Designing a minibinder against a Vibrio tail assembly protein G domain-containing protein

Target sequence: MYLHTLPISVGSKTFVLSEFTALDRLRDLEYTVEQPEEEVLGDNASDKEKMAYGLRREQIILDQVTHSIALSLVHQHRSDDNNVHEYAHVLELQNTVKAQWPNRKVNEAYELLKKLNDPKFEPEEESEPKEPQDPPTPEKS

Starting binder: SEEQKQELLSLAAERKSIVSRMKKTAKDGDVDEWFAAFMDYKGVMLDLYQLRIAMLQSDDPDALIKLFMKLVN

A model of the two together, with the target as the first chain:
Amino acid sequence: MYLHTLPISVGSKTFVLSEFTALDRLRDLEYTVEQPEEEVLGDNASDKEKMAYGLRREQIILDQVTHSIALSLVHQHRSDDNNVHEYAHVLELQNTVKAQWPNRKVNEAYELLKKLNDPKFEPEEESEPKEPQDPPTPEKS
Amino acid sequence: SEEQKQELLSLAAERKSIVSRMKKTAKDGDVDEWFAAFMDYKGVMLDLYQLRIAMLQSDDPDALIKLFMKLVN
Repeated sequence: MYLHTLPISVGSKTFVLSEFTALDRLRDLEYTVEQPEEEVLGDNASDKEKMAYGLRREQIILDQVTHSIALSLVHQHRSDDNNVHEYAHVLELQNTVKAQWPNRKVNEAYELLKKLNDPKFEPEEESEPKEPQDPPTPEKS
Repeated sequence: SEEQKQELLSLAAERKSIVSRMKKTAKDGDVDEWFAAFMDYKGVMLDLYQLRIAMLQSDDPDALIKLFMKLVN
């Protein structure tokens, strides 16, 4: 296991978020660069134009965040039935997250992903005992 | 509504702090710390625009949206 992972529950299903690979990081950055250039909203914009601008801005950032989540999730789908190594499958997973996950779970998943990609991440959960019994007690006195 | 205003002020301050961290880490050449800050930036921007949608559903959205536009670039 060379990628740190953290689980997330969405409804009755459990998904596994992974630390980014080097390729994931590049694809995350490339996706951001390829976003449409932000349009500047003028001072004389109507209320309708102000609302439409805000919705488009939210869509742009939601696309970036859900793309990041999908890059992480794809590693749990390493099976021949999904071809999880192809970028097209990342984009399909992104669309699924956008269509099916409530905002609170998108936010929760992204908080976990930030933790996983923090250089100071301490994977205590992976080191916590899953042992059937307690560790040996020191016998010395 | 007052809670929304306070949340906006907090998130806007966090955004400013994150932008400063991105600039510093980029100048220092610390790619890993820069990427961590970039991830934080996307998170705070998502929080800000989600709050903006909630503010549009408030009883008096115009004042809150004006404040949002002033604080968020």

All structures and binding effects described here were computed, and none was measured.

The first round changed the binder's D to W at position 40 and R to H at position 52. D40 had grazed target K114, and R52 had hydrogen bonded to the backbone of target K50. The prediction was essentially no change in binding, so the starting design remained the parent sequence. W40 rested against K114, while H52 lost the hydrogen bond. Either that bond mattered little or new packing made up for it.

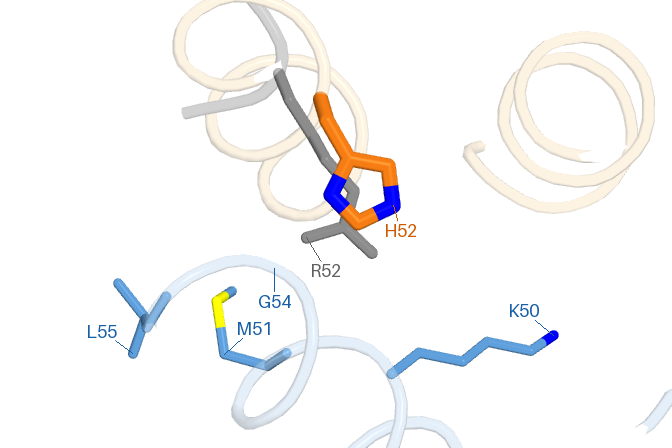
R to H at position 52 near target K50 and G54, with the old side chain gray, the new one orange and target residues blue. Only one of the repeated predictions is pictured each time, with dashes for its possible hydrogen bonds; the text counts only contacts that most of the models share.

Round two changed K to I at position 42, Y to T at position 49 and R to T at position 52. K42 had formed a salt bridge with target D28, hydrogen bonded to S68 and leaned on Y110. Y49 had lain against target R57 and E58, and R52 had held the K50 backbone. These changes weakened predicted binding and were dropped. I42 touched target Q64 and Y110, T49 added I61, and T52 lost contact. Isoleucine cannot replace lysine's charged, hydrogen-bonding tip, which plausibly contributed.

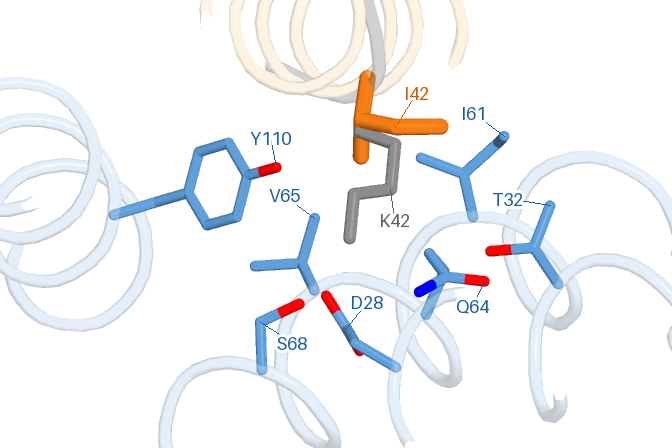
K to I at position 42, with target D28, Q64, S68 and Y110.

Next came F to M at position 35 and A to L at position 36. F35 had nestled among target F20, R25, D28 and L29, while A36 had only brushed N117 and P119. This variant's modelled affinity fell far below that of the parent sequence. M35 kept only R25 and L29, and L36 pressed against target N117, D118 and P119. Losing the broad aromatic face may have cost packing, though the bulkier leucine could also have been responsible.

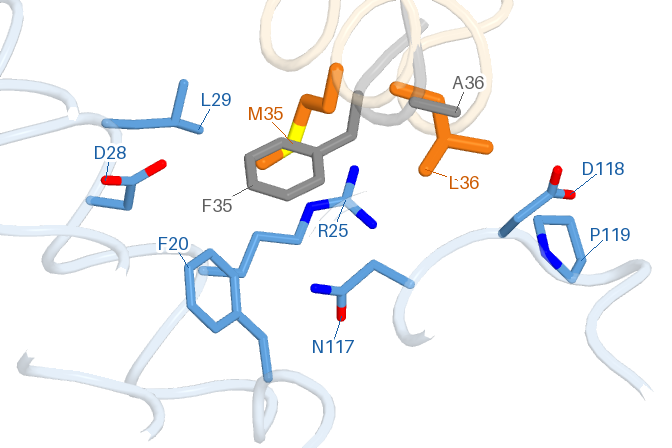
F to M at position 35 and A to L at position 36, with target F20, R25, L29 and P119.

Round four combined F to W at position 35, K to E at position 42 and L to A at position 46. Alongside the contacts of F35 and K42, L46 had sat against target I61, L62 and V65. The result was a much worse predicted binder. No reliable bound arrangement emerged, leaving no contacts to read. Placing an acid near target D28 and stripping carbon from a hydrophobic contact were both plausible liabilities.

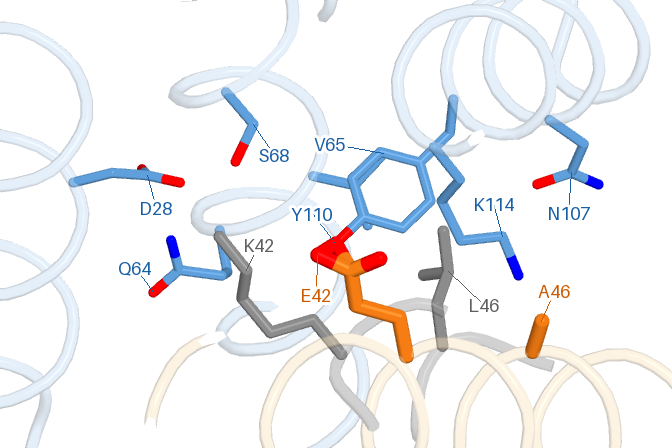
K to E at position 42 and L to A at position 46, with target D28, V65, S68 and Y110.

Round five paired F to W at position 35 with F to Y at position 38 and K to N at position 42. F38 had covered target L29 and T32, near the contacts of F35 and the K42 salt bridge. Together they sharply weakened computed binding. The binder shifted, and although W35 kept the phenylalanine's partners, Y38 traded target L29 for Q64. N42 hydrogen bonded to target Y110 but lost D28 and S68, suggesting that a short, neutral amide was a poor substitute for lysine.

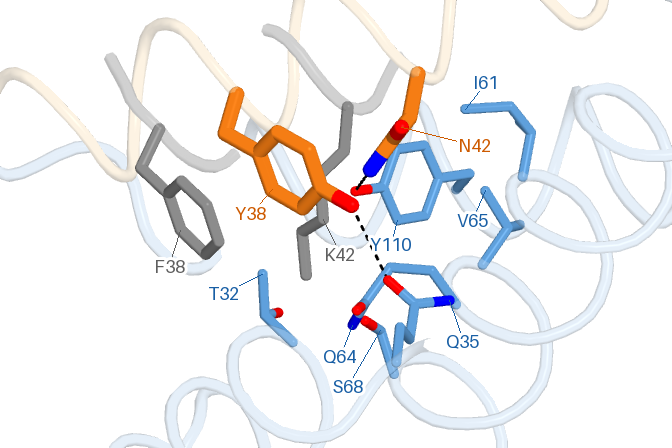
K to N at position 42 and F to Y at position 38, with target T32, Q64, S68 and Y110.

Round six changed D to H at position 32, W to V at position 34 and L to M at position 56. D32 had paired with target R25 and touched P119, W34 had touched L29, and L56 had touched M51. Predicted affinity stayed about level, and the parent sequence was kept. H32 hydrogen bonded to R25, M56 still met M51, and V34 drew away from the target. The D32 charge and W34 ring therefore seemed dispensable, at least in this combination.

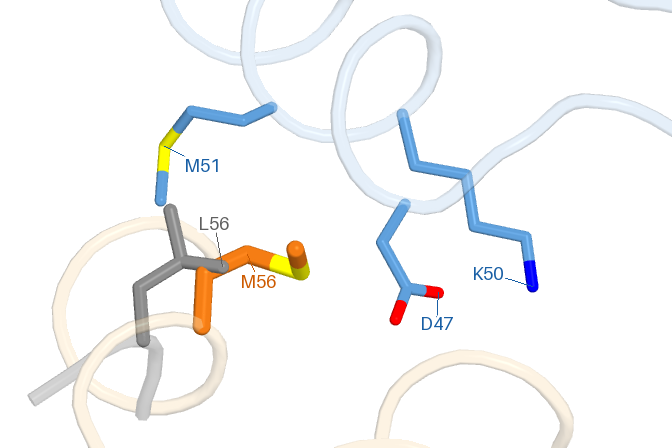
L to M at position 56, with target D47, K50 and M51.

Round seven brought E to D at position 33, F to M at position 38 and K to E at position 42. The original residues had touched target P119, the L29 and T32 pair, and D28, S68 and Y110, respectively. The model predicted a worse binder. In a shifted arrangement, D33 lost contact, M38 kept only T32, and E42 lay against target Q64, V65 and Y110. Reversing the charge removed the salt bridge to D28, a likely part of the penalty.

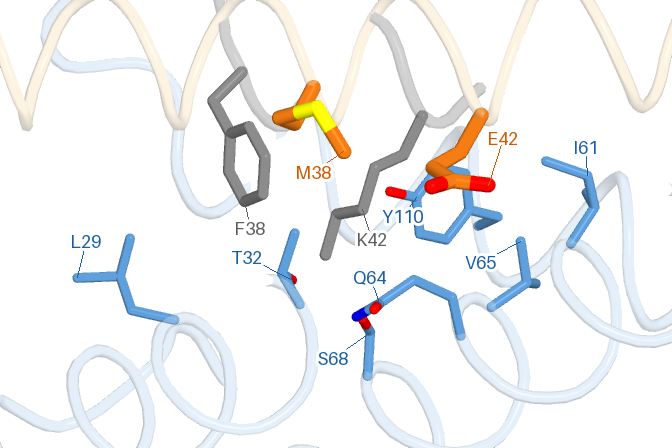
K to E at position 42 and F to M at position 38, with target L29, T32, Q64 and Y110.

Round eight changed D to K at position 32, F to T at position 38 and Y to I at position 49. These residues had engaged target R25 and P119, L29 and T32, and R57 and E58, respectively. The effect was to weaken predicted binding greatly. K32 lost R25, T38 scarcely reached L29, and I49 exchanged R57 for target I61. Two large rings had gone and a positive charge had replaced an arginine's acidic partner, so several causes were possible.

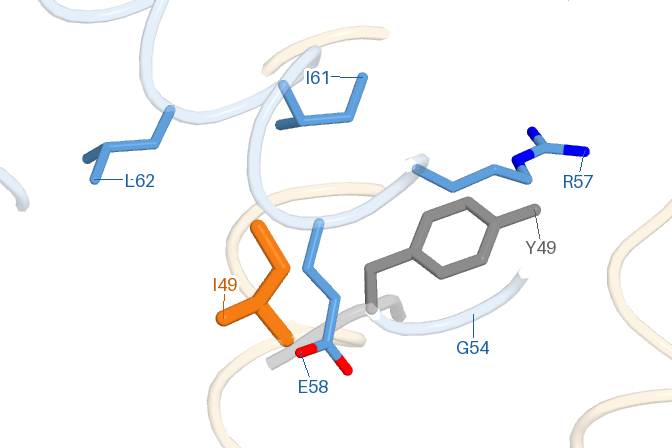
Y to I at position 49, with target R57, E58 and I61.

Round nine changed A to Y at position 36, D to A at position 40 and L to D at position 46. A36 and D40 had only skimmed the target, whereas L46 had lain on its I61, L62 and V65. Expected affinity sank far below that of the parent sequence. The model could not place the binder with confidence. Burying a carboxylate against hydrophobic side chains is costly, which made D46 the natural suspect.

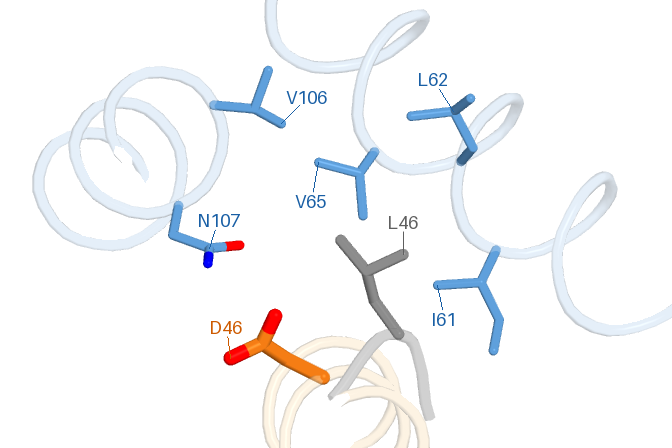
L to D at position 46, with target I61, L62 and V65.

Round ten changed E to N at position 33 and I to N at position 53. E33 had rested on target P119, and I53 on target L55. This gave a better predicted binder, which became the parent sequence. N33 hardly touched P119, but N53 hydrogen bonded to target E58 and the backbone of G54. A polar side chain apparently used partners that isoleucine could not, although removing the charge at position 33 may also have helped.

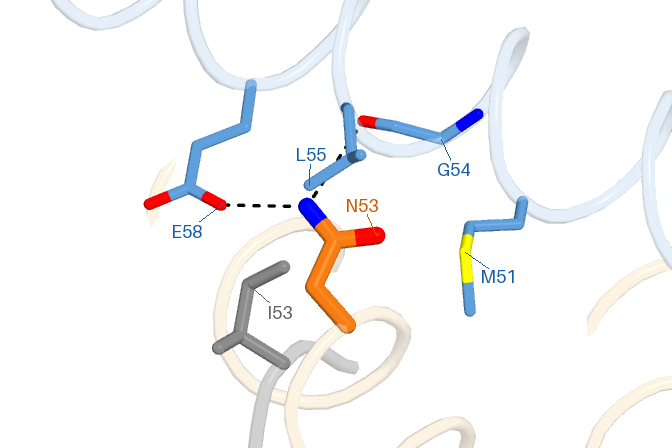
I to N at position 53, with target G54, L55 and E58.

On that background, round eleven changed F to L at position 35, M to Q at position 45 and L to F at position 56. F35 had contacted target F20, R25, D28 and L29, M45 had contacted I61, and L56 had contacted M51. The changes reduced modelled binding. The binder moved, with L35 retaining only L29, Q45 staying on I61, and F56 losing the target. Binder W34 and F38 also left L29, so the packing around that leucine seemed to have loosened.

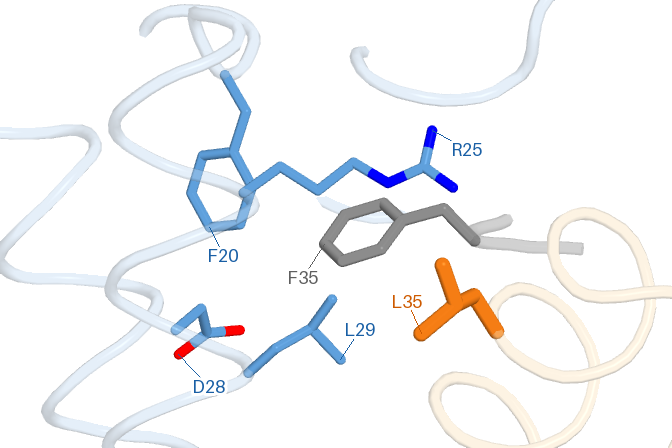
F to L at position 35, with target F20, R25, D28 and L29.

Round twelve changed M to Y at position 39, N to R at position 53 and M to Q at position 69. M39 had touched target F20, Y110, L113 and N117, with a backbone hydrogen bond to Y110. N53 had bonded to target G54 and E58, and M69 had no lasting contact. Predicted affinity rose, and this variant became the parent sequence. Y39 kept F20, N117 and the backbone bond, while Q69 just brushed target L41. R53 formed a salt bridge with E58 and lay against target L55. Arginine's combination of a carbon stem and charged tip could explain the gain, though it was not tested alone.

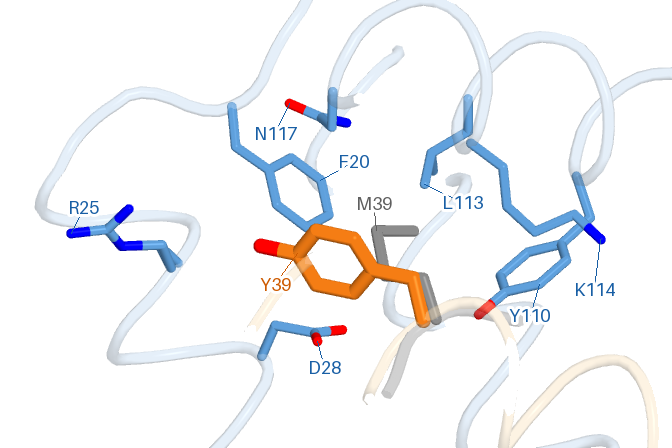
M to Y at position 39, with target F20, Y110, L113 and N117.

Round thirteen changed Y to W at position 39 and Y to I at position 49. Y39 had met target F20, Y110 and N117, and Y49 had spanned target R57, E58 and I61. The outcome was a far worse predicted binder. W39 reached more of the target, including a hydrogen bond to D28, but the binder shifted. I49 lost R57, and binder L46 left target L62. The larger ring may have displaced the helix, or the missing tyrosine at position 49 may have let it slip.

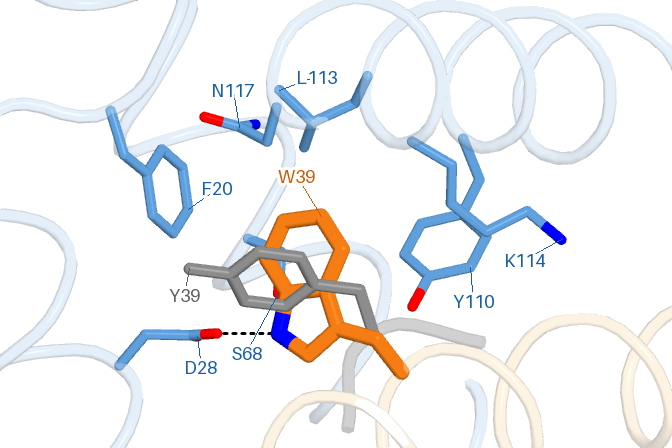
Y to W at position 39, with target F20, D28, Y110 and K114.

Round fourteen changed D to E at position 40, R to Q at position 53 and N to Y at position 73. R53 had held target L55 and E58, while D40 and N73 had glanced off target K114 and Y53, respectively. The combination strongly weakened computed binding. E40 remained peripheral, Q53 hydrogen bonded to E58, and Y73 made new contacts around target L41, K50 and Y53. Losing the salt bridge may have hurt, but neutral asparagine had served earlier, and the contacts did not explain so large a drop.

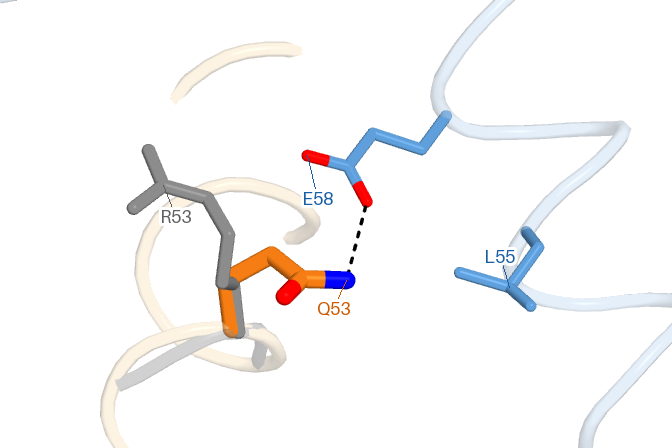
R to Q at position 53, with target L55 and E58 and the old binder superimposed on the new pose.

Round fifteen changed A to Q at position 36, Y to F at position 49 and D to S at position 62. A36 had grazed target N117 and P119, Y49 had covered R57, E58 and I61, and D62 had sat near the like-charged target D47. Predicted affinity dropped well below that of the parent sequence. Q36 bonded to the target backbone at K114 and D118, F49 exchanged I61 for G54, and S62 removed the charge repulsion. These mostly benign contacts left the large loss unexplained.

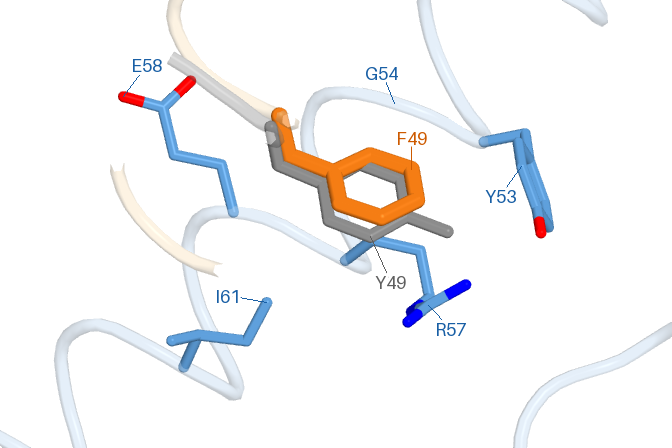
Y to F at position 49, with target G54, R57, E58 and I61.

Round sixteen changed L to V at position 46, Q to N at position 50 and R to I at position 53. L46 had met target I61, L62 and V65, binder Q50 had touched E58 and hydrogen bonded to N103, and R53 had paired with E58. The prediction was a much worse binder. No trustworthy complex was obtained. All three side chains had become shorter, so they may have failed to reach neighboring partners along one face of the helix.

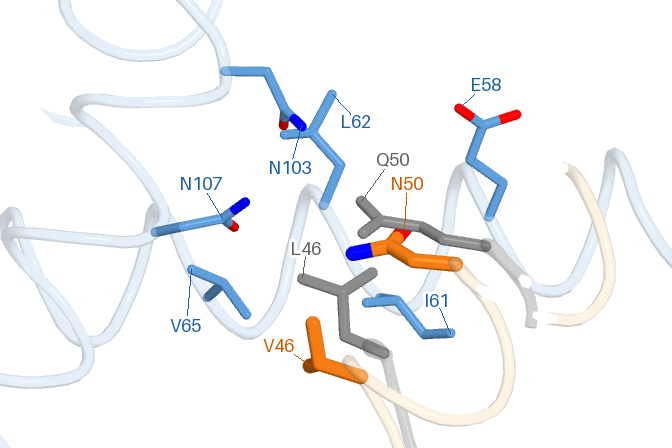
L to V at position 46 and Q to N at position 50, with target E58, L62, V65 and N103.

Round seventeen changed R to I at position 53 and L to V at position 56. R53 had engaged target L55 and E58, and L56 had lain against target K50 and M51. The pair weakened predicted binding. I53 kept L55 but lost the salt bridge, and V56 kept only M51. This fitted a preference for a polar partner for E58, though the smaller valine may have contributed.

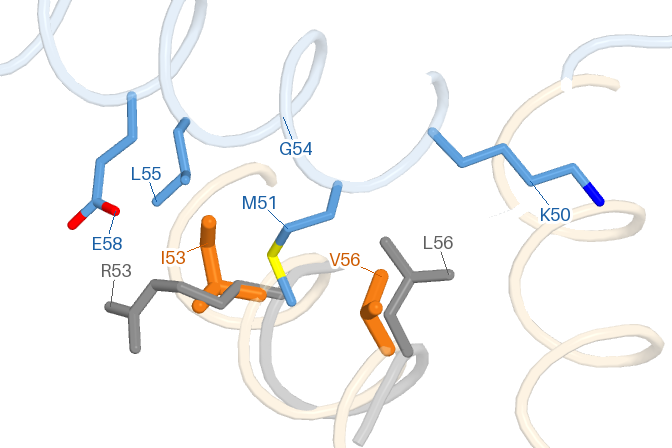
R to I at position 53 and L to V at position 56, with target K50, M51, L55 and E58.

Round eighteen changed F to I at position 35, Y to F at position 39 and L to F at position 46. F35 had touched target R25 and L29, Y39 had touched F20, Y110 and N117, and L46 had touched I61, L62 and V65. Modelled affinity fell far below that of the parent sequence. I35 lost L29, F39 kept the tyrosine's partners, and F46 extended to target V106 and N107. Poorer packing at position 35 or crowding at position 46 could have been responsible.

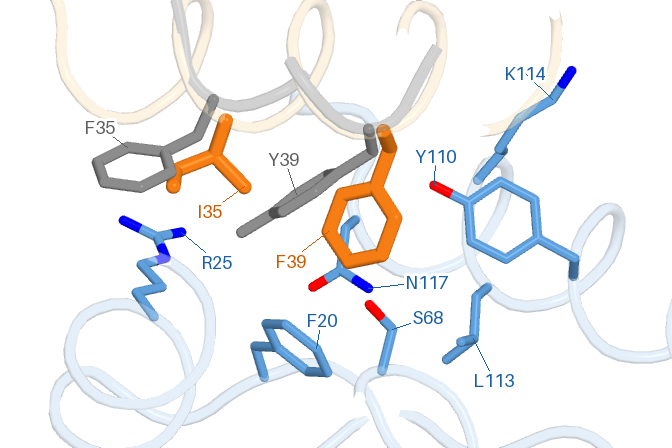
Y to F at position 39 and F to I at position 35, with target F20, R25, Y110 and N117.

The best predicted design was the one from round twelve. It had a confidently modelled interface and differed from the start by E to N at position 33, M to Y at position 39, I to R at position 53 and M to Q at position 69.

Final binder: SEEQKQELLSLAAERKSIVSRMKKTAKDGDVDNWFAAFYDYKGVMLDLYQLRRAMLQSDDPDALIKLFQKLVN

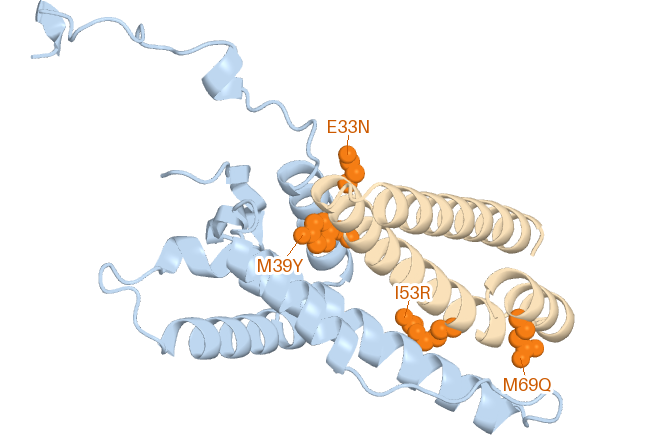
The whole final complex, with the target pale blue, the binder pale orange and the side chains that differ from the start as orange spheres.

The predictions favored an interface carried by the binder's second helix, though every round combined changes, so individual roles remained inferences. They favored phenylalanines at binder positions 35 and 38 over target L29, lysine at 42 for target D28 and S68, leucine at 46 on target I61, L62 and V65, and tyrosine at 49 across target R57 and E58. Every variant replacing one of these fared worse. Position 53 did best with a polar partner for target E58, particularly arginine, which also covered target L55. Position 39 accepted methionine or tyrosine beside target F20, while positions 32, 34, 40, 52 and 56 tolerated some substitutions.

The predictions argued against removing the positive charge at position 42, making position 46 smaller, larger or charged, and enlarging A36. Extra contacts from bulky side chains often accompanied weaker predicted binding, so the designs that fared best kept the central packing and added a polar contact toward its edge.